# Side-chain changes in a minibinder against an Actinomadura Aha1-like protein

The target is the Activator of Hsp90 ATPase homologue 1/2-like C-terminal domain-containing protein from Actinomadura.

Target sequence, possibly one domain of the protein: MSGARHRLTGRLTVALPSGEAFPLFTAQGERRWVPHWEPSFPAPVADDAEPGTVFQTPDRDHGQTTTWIVVDATPGRRIRYARVTPGVSAGTVSVVLEQAGDHSNVTVTYELTALSDDGAAHLRRFADGYPAFLTGWQDAISQALHAETLDNDGQGPTA

Starting minibinder, 65 residues: PPSEEEEMALETAALAEQGDYERAEEVAEAAFDRGYASIFALYFFNNYPKKGPFILDVIERYRRR

Predicted complex (target, then binder):
Amino acid sequence: MSGARHRLTGRLTVALPSGEAFPLFTAQGERRWVPHWEPSFPAPVADDAEPGTVFQTPDRDHGQTTTWIVVDATPGRRIRYARVTPGVSAGTVSVVLEQAGDHSNVTVTYELTALSDDGAAHLRRFADGYPAFLTGWQDAISQALHAETLDNDGQGPTA
Amino acid sequence: PPSEEEEMALETAALAEQGDYERAEEVAEAAFDRGYASIFALYFFNNYPKKGPFILDVIERYRRR
């Protein structure tokens, strides 16, 4: 069955040690850098990285909701999600951080199975664009961190 | 408030949804002139996955100019 399952892995760097970079990859943390990221939590959440946490994001092309579940997390080191978009695709997203001094090397793996012919066509195109997608992660994170630095620099010590 | 790159991505997506691909490409190229091509890839594959291939084609053509 051609194009039904894809395993896509790539790497990026983040200019933070892994303990400080890890929160960027939680559902709430992604609000800092993912454009138009609108996670919705059906139940109140104190720790959005706790395994078992459920949230939903809109799939604007299919008029549906993608449901995410945190299936494993080691704060500062890794987080793994299961995700499903009904009738399109389902699988996992894994983020693994390795500290390299004051930076982190981050490995991101999408493992998705198509649930329809339309989903299979989409996954083939996503696979073609995966390097550009991860470059977008790196650039968006870098821009968010830089903007936060400028905001904090404007808040010098009180006199 | 949405960032300039997010606003330009939203405008591009809205034009593509309407089928106005010529105008969508014009807005995208203006954004790429400002360095937003990689963020467009992230935006489209995350929010409008069916339009991801369109935006990749525009990025590739832009880079060959």

The target's site has a helical part and a loop part. The helical part, from His122 to Gln143, mixes aromatic residues (Phe126, Phe133, Trp137) with small ones (Gly129, Ala132, Gly136) and charged ones (Arg125, Asp128, Asp139). The loops contribute Trp33 to His36 and the polar stretch from Asp59 to His62. The binder faces this surface mainly with helices 3 and 4 and the loop between them.

All structures and binding outcomes described here come from computation, and none is a measurement. Each variant alters the binder and is compared with the running best, initially the starting design.

## 1. p.Asn47Gln

With p.Asn47Gln, computed binding goes down. Asn47, in binder helix 3, hydrogen-bonds to the backbone of target Pro35, and both packs against and hydrogen-bonds to target Arg60. Glutamine keeps the amide but adds a methylene. The variant has no reliable pose, so a poor fit from the extra length is only an inference.

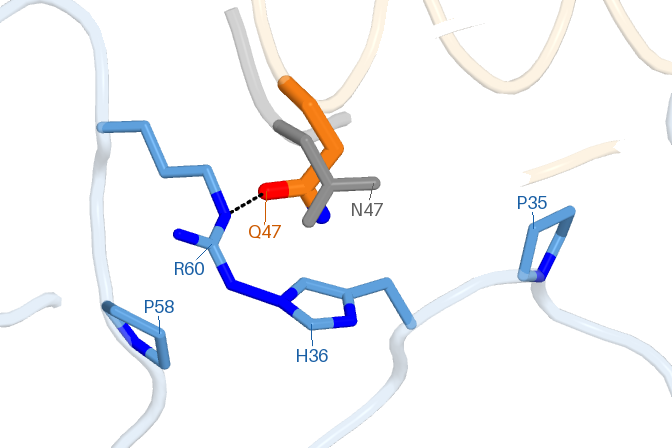
Close-up of p.Asn47Gln, with the old side chain gray, the new one orange, and target Pro35, His36, Pro58 and Arg60 blue. Dashes in these pictures mark polar contacts in a single prediction; a bond that most other predictions lack is treated as absent in the text.

## 2. p.Ser38His

The change p.Ser38His lowers computed binding. In binder helix 3, Ser38 rests on target Thr135 and hydrogen-bonds to target Asp139. An imidazole ring may be too bulky to replace that small hydroxyl, though its placement is uncertain.

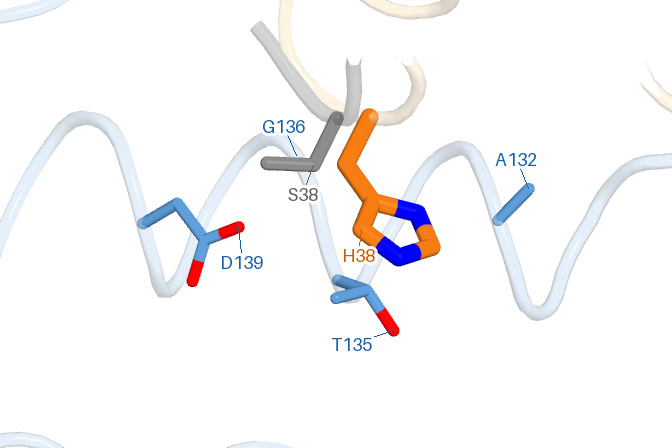
The change p.Ser38His beside target Ala132, Thr135, Gly136 and Asp139.

## 3. p.Leu42Ala

Computed binding falls with p.Leu42Ala. Leu42 reaches from binder helix 3 into a hydrophobic patch formed by target Trp33, Pro35, Phe133, Gly136 and Trp137. No dependable pose emerges, but a methyl group would probably leave much of this patch uncovered.

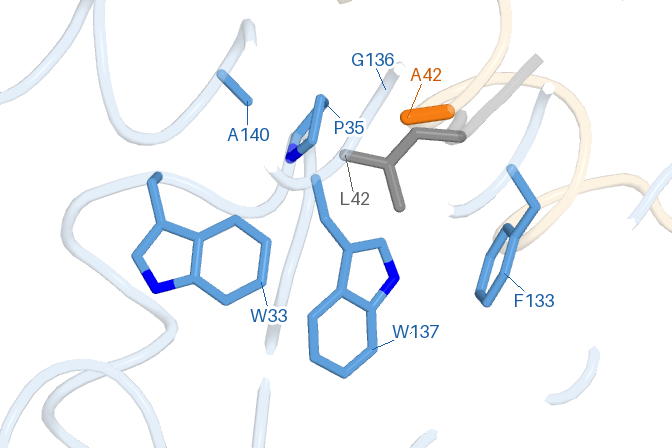
The p.Leu42Ala variant laid onto the earlier design's pose, with target Trp33, Pro35, Phe133 and Trp137.

## 4. p.Pro49Lys

For p.Pro49Lys, computed binding goes down. Pro49 begins binder helix 4 and touches target Asp61 and His122. Lysine could in principle pair with the aspartate, but the modelled complex is too uncertain to show this. Proline's compact, rigid ring may suit the start of this helix better.

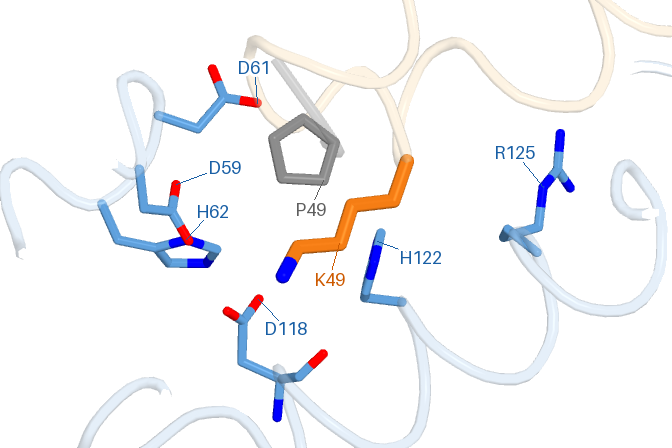
The p.Pro49Lys variant superimposed on the earlier design's pose, near target Asp59, Asp61 and His122.

## 5. p.Asn47Glu

Introducing p.Asn47Glu reduces computed binding. Glutamate is longer than the binder's asparagine, and its carboxylate cannot donate a hydrogen bond to the backbone carbonyl of target Pro35. That may outweigh any attraction to target Arg60, although the new contacts cannot be assigned.

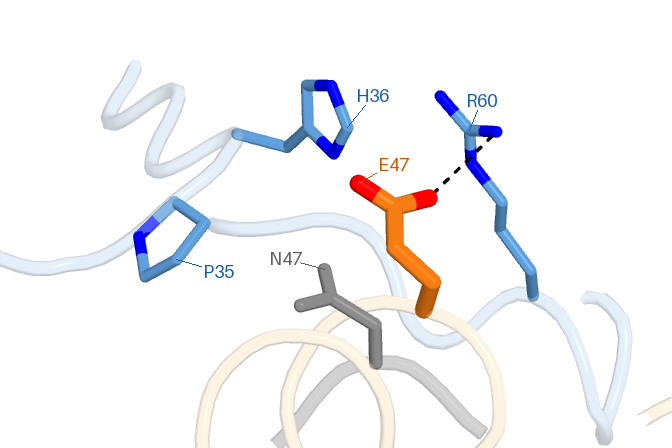
The change p.Asn47Glu with target Pro35, His36 and Arg60.

## 6. p.Leu56Arg

Computed binding declines with p.Leu56Arg. Leu56, in binder helix 4, lies over target Gly129, where the lack of a side chain allows close approach. A long, charged arginine may fit poorly there, near target Arg125, but the prediction settles on no clear arrangement.

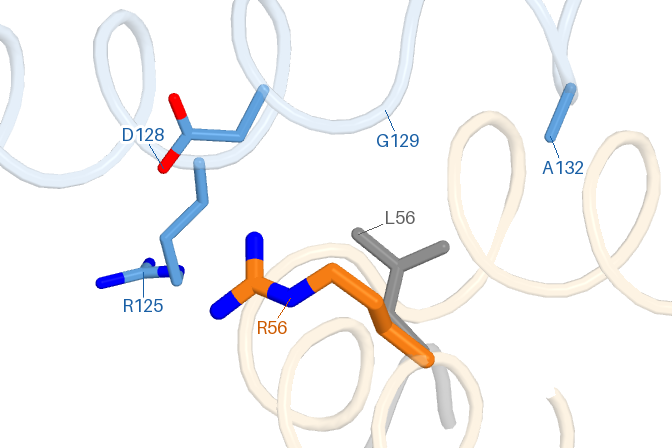
The change p.Leu56Arg opposite target Arg125, Asp128, Gly129 and Ala132.

## 7. p.Lys51Arg

With p.Lys51Arg, computed binding drops. Lys51 of binder helix 4 forms a salt bridge with target Asp61. Arginine keeps the positive charge, so charge alone seems insufficient. Without a trustworthy pose, the cause stays open.

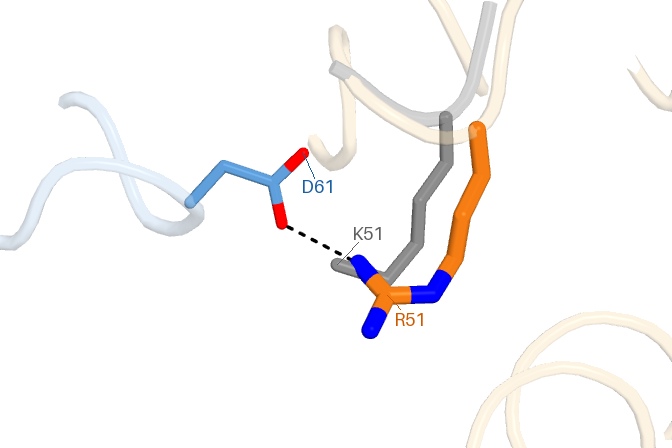
The change p.Lys51Arg next to target Asp61.

## 8. p.Phe45Ile

The change p.Phe45Ile sends computed binding down. From binder helix 3, Phe45 contacts target Arg125, Phe126, Gly129 and Phe133. The variant cannot be placed reliably, but the smaller, β-branched isoleucine presumably covers less of this surface than a flat aromatic ring.

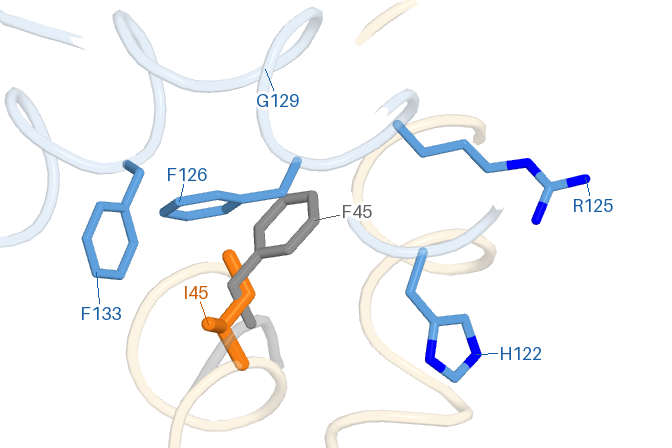
The change p.Phe45Ile among target His122, Arg125, Phe126, Gly129 and Phe133.

## 9. p.Glu5Gln

With p.Glu5Gln, computed binding goes up sharply. Glu5, in binder helix 1, only grazes target Gln143, whereas Gln5 hydrogen-bonds to it. An amide can both donate and accept hydrogen bonds, which may make it the better partner, and removing a negative charge could also help. This variant replaces the starting design as the running best.

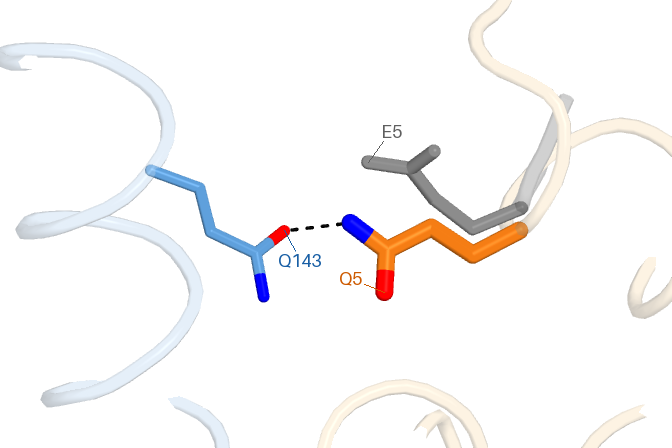
The change p.Glu5Gln beside target Gln143.

## 10. p.Tyr48His

Computed binding falls steeply with p.Tyr48His. Tyr48, in the binder loop between helices 3 and 4, lies against target Arg60 and Asp61. Histidine's smaller, more polar ring may be a poorer packing surface, though its position remains unresolved.

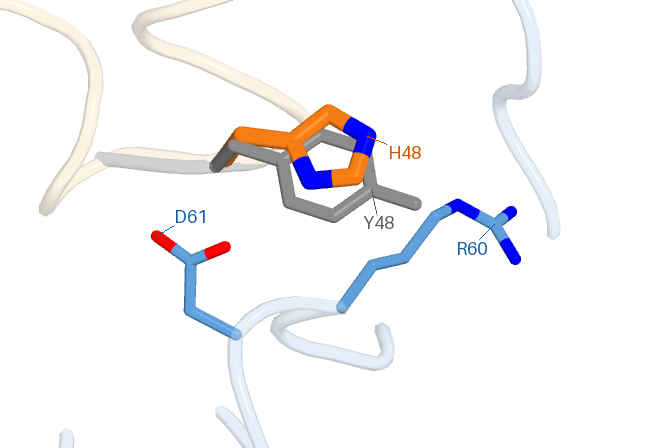
The change p.Tyr48His with target Arg60 and Asp61.

## 11. p.Gln18Ala

The change p.Gln18Ala raises computed binding. Neither residue at this position in binder helix 1 holds a steady contact with the target, although binder Ile39 gains packing against target Asp139. Alanine favors helices and might act through the binder's fold, but local contacts do not explain the gain. The running best now carries p.Glu5Gln + p.Gln18Ala.

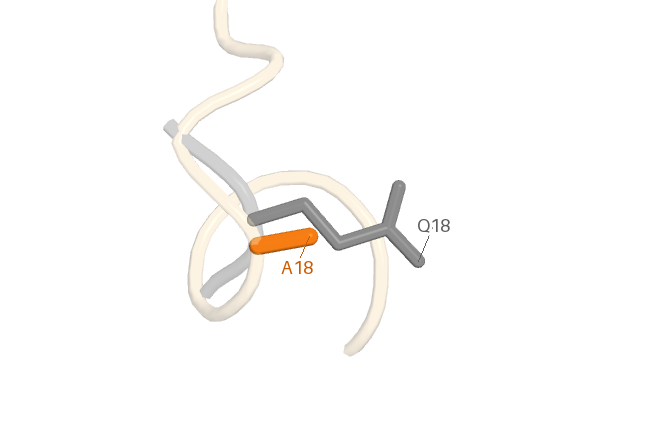
The change p.Gln18Ala, with no target residue near enough to draw.

## 12. p.Tyr48Glu

For p.Tyr48Glu, computed binding goes down by a wide margin. Binder Glu48 trades the ring's packing for a salt bridge with target Arg60, and brings its negative charge close to target Asp61.

Elsewhere, binder Ile39 loses target Asp139 and gains target Gln143 as a packing partner. Binder Tyr43 loses a hydrogen bond to target His36, and binder Phe45 loses contact with target Arg125. Together with the histidine result, this suggests that the target loop prefers tyrosine's broad ring.

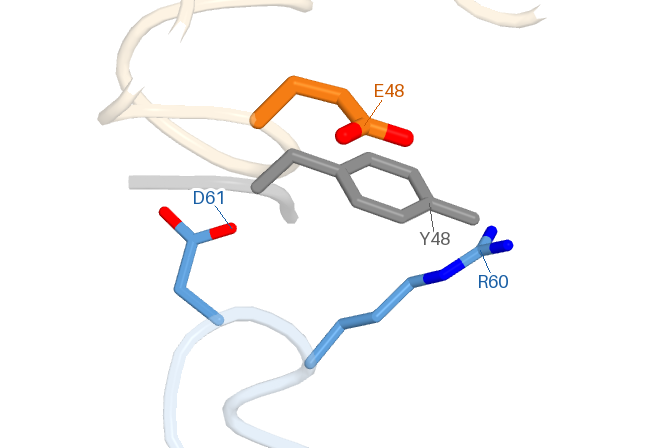
The change p.Tyr48Glu near target Arg60 and Asp61.

## 13. p.Lys51Arg

Made on the current running best, p.Lys51Arg lowers computed binding greatly. Binder Arg51 keeps the salt bridge to target Asp61, and binder Glu17 no longer sits close to that like charge. These contacts do not account for the loss, but its direction matches variant 7.

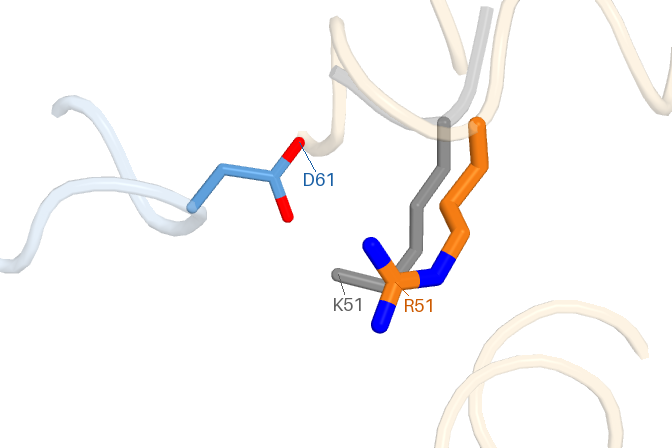
The change p.Lys51Arg facing target Asp61.

## 14. p.Asn46Ala

Computed binding drops sharply with p.Asn46Ala. In the running best, Asn46 of binder helix 3 packs against target Phe133, while alanine makes no lasting target contact. The hydrogen bond from binder Tyr43 to target His36 also disappears, so the asparagine may help position its neighbors.

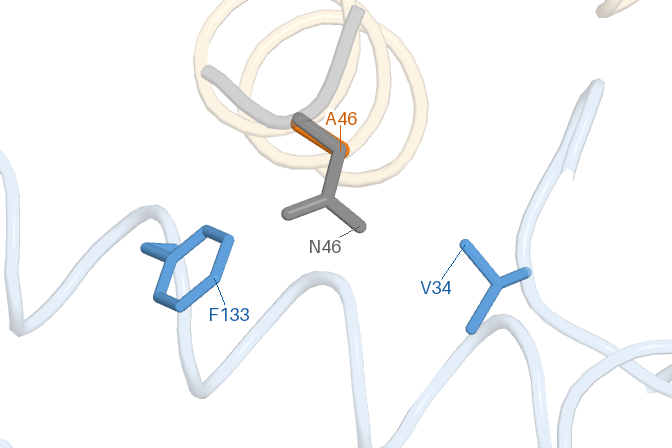
The change p.Asn46Ala with target Val34 and Phe133.

## 15. p.Asn47Tyr

The change p.Asn47Tyr brings a large fall in computed binding. Binder Tyr47 hydrogen-bonds to the backbones of target Pro35 and His36 but gives up all of asparagine's contacts with target Arg60. Binder Ile39, Asn46 and Leu56 also lose their packing against target Asp139, Phe133 and Gly129, respectively. Such scattered losses suggest that the bulky ring disturbs how the whole binder sits.

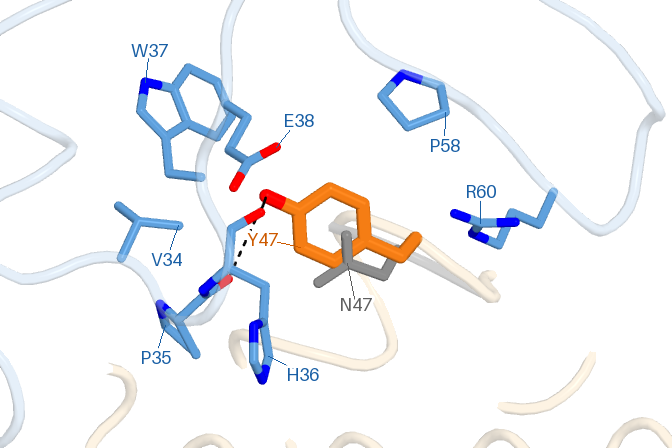
The change p.Asn47Tyr among target Pro35, His36, Trp37 and Arg60.

## 16. p.Phe45Trp

With p.Phe45Trp, computed binding goes up. Binder Trp45 keeps phenylalanine's contacts with target Arg125, Phe126 and Phe133 and extends to target His122, which binder Pro53 now touches too. Since isoleucine lowers computed binding here, a broad aromatic face is the likely advantage. The change joins the running best.

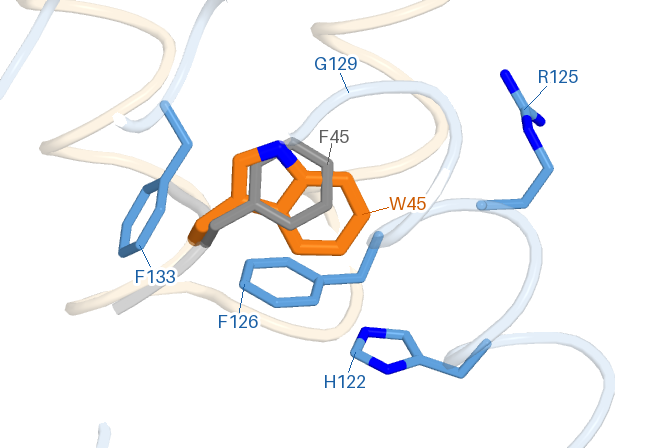
The change p.Phe45Trp beside target His122, Arg125, Phe126, Gly129 and Phe133.

## 17. p.Leu56Tyr

Computed binding goes down steeply with p.Leu56Tyr. In the running best, binder Leu56 lies against target Arg125, Asp128 and Gly129. Tyrosine keeps the latter two and hydrogen-bonds to the backbone of target Asp128, but loses target Arg125. As in variant 6, a longer side chain with a polar tip seems to fit less well than leucine.

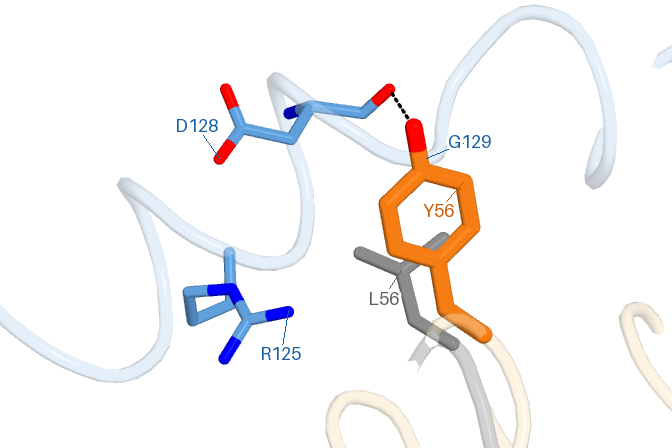
The change p.Leu56Tyr opposite target Arg125, Asp128 and Gly129.

## 18. p.Asn47Asp

Introducing p.Asn47Asp cuts computed binding heavily. Binder Asn47 hydrogen-bonds to the backbone of target Pro35 and pairs backbone to backbone with target Arg60. Aspartate matches its size but replaces the amide donor with a negative charge. No reliable pose shows the consequences, yet the variants at this position together suggest that both length and amide chemistry matter.

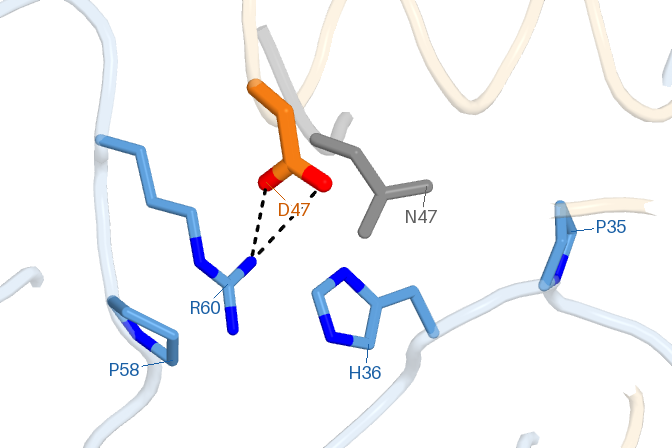
The change p.Asn47Asp with target Pro35, His36, Pro58 and Arg60.

## The overall best and what the predictions favor

The overall best is variant 16, carrying p.Glu5Gln + p.Gln18Ala + p.Phe45Trp. Its computed binding is far above that of the starting design, and its interface is predicted with confidence.

Final sequence: PPSEQEEMALETAALAEAGDYERAEEVAEAAFDRGYASIFALYFWNNYPKKGPFILDVIERYRRR

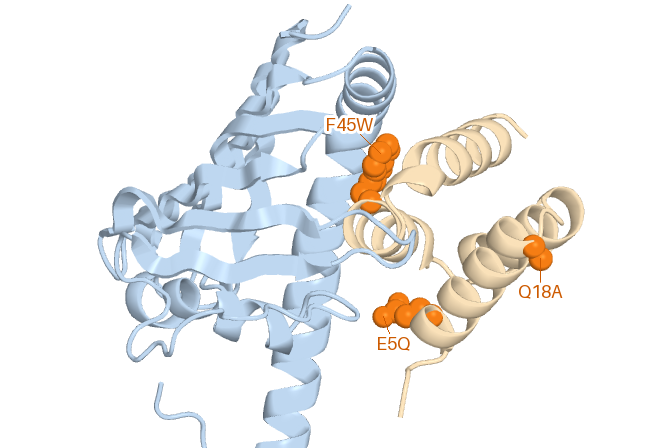
The whole final complex, with the target pale blue, the binder pale orange, and side chains that differ from the start as orange spheres.

At the center of the site, the predictions favor hydrophobic coverage. Binder Leu42 fills the patch around target Trp33 and Trp137, binder Trp45 spans target His122 to Phe133, and binder Leu56 lies over target Gly129. Binder Asn46 adds packing against target Phe133. Toward the edge, neutral polar groups are preferred: binder Ser38 for target Asp139, and binder Gln5 for target Gln143. Away from the interface, alanine is favored over glutamine at binder position 18.

Against the target loops, the predictions favor a short amide at binder position 47, tyrosine at 48, proline at 49, and lysine at 51 to pair with target Asp61. They argue against shrinking binder residues 42, 45, 46 or 48, enlarging 38, 47 or 56, placing acids at 47 or 48, and treating arginine as interchangeable with lysine at 51.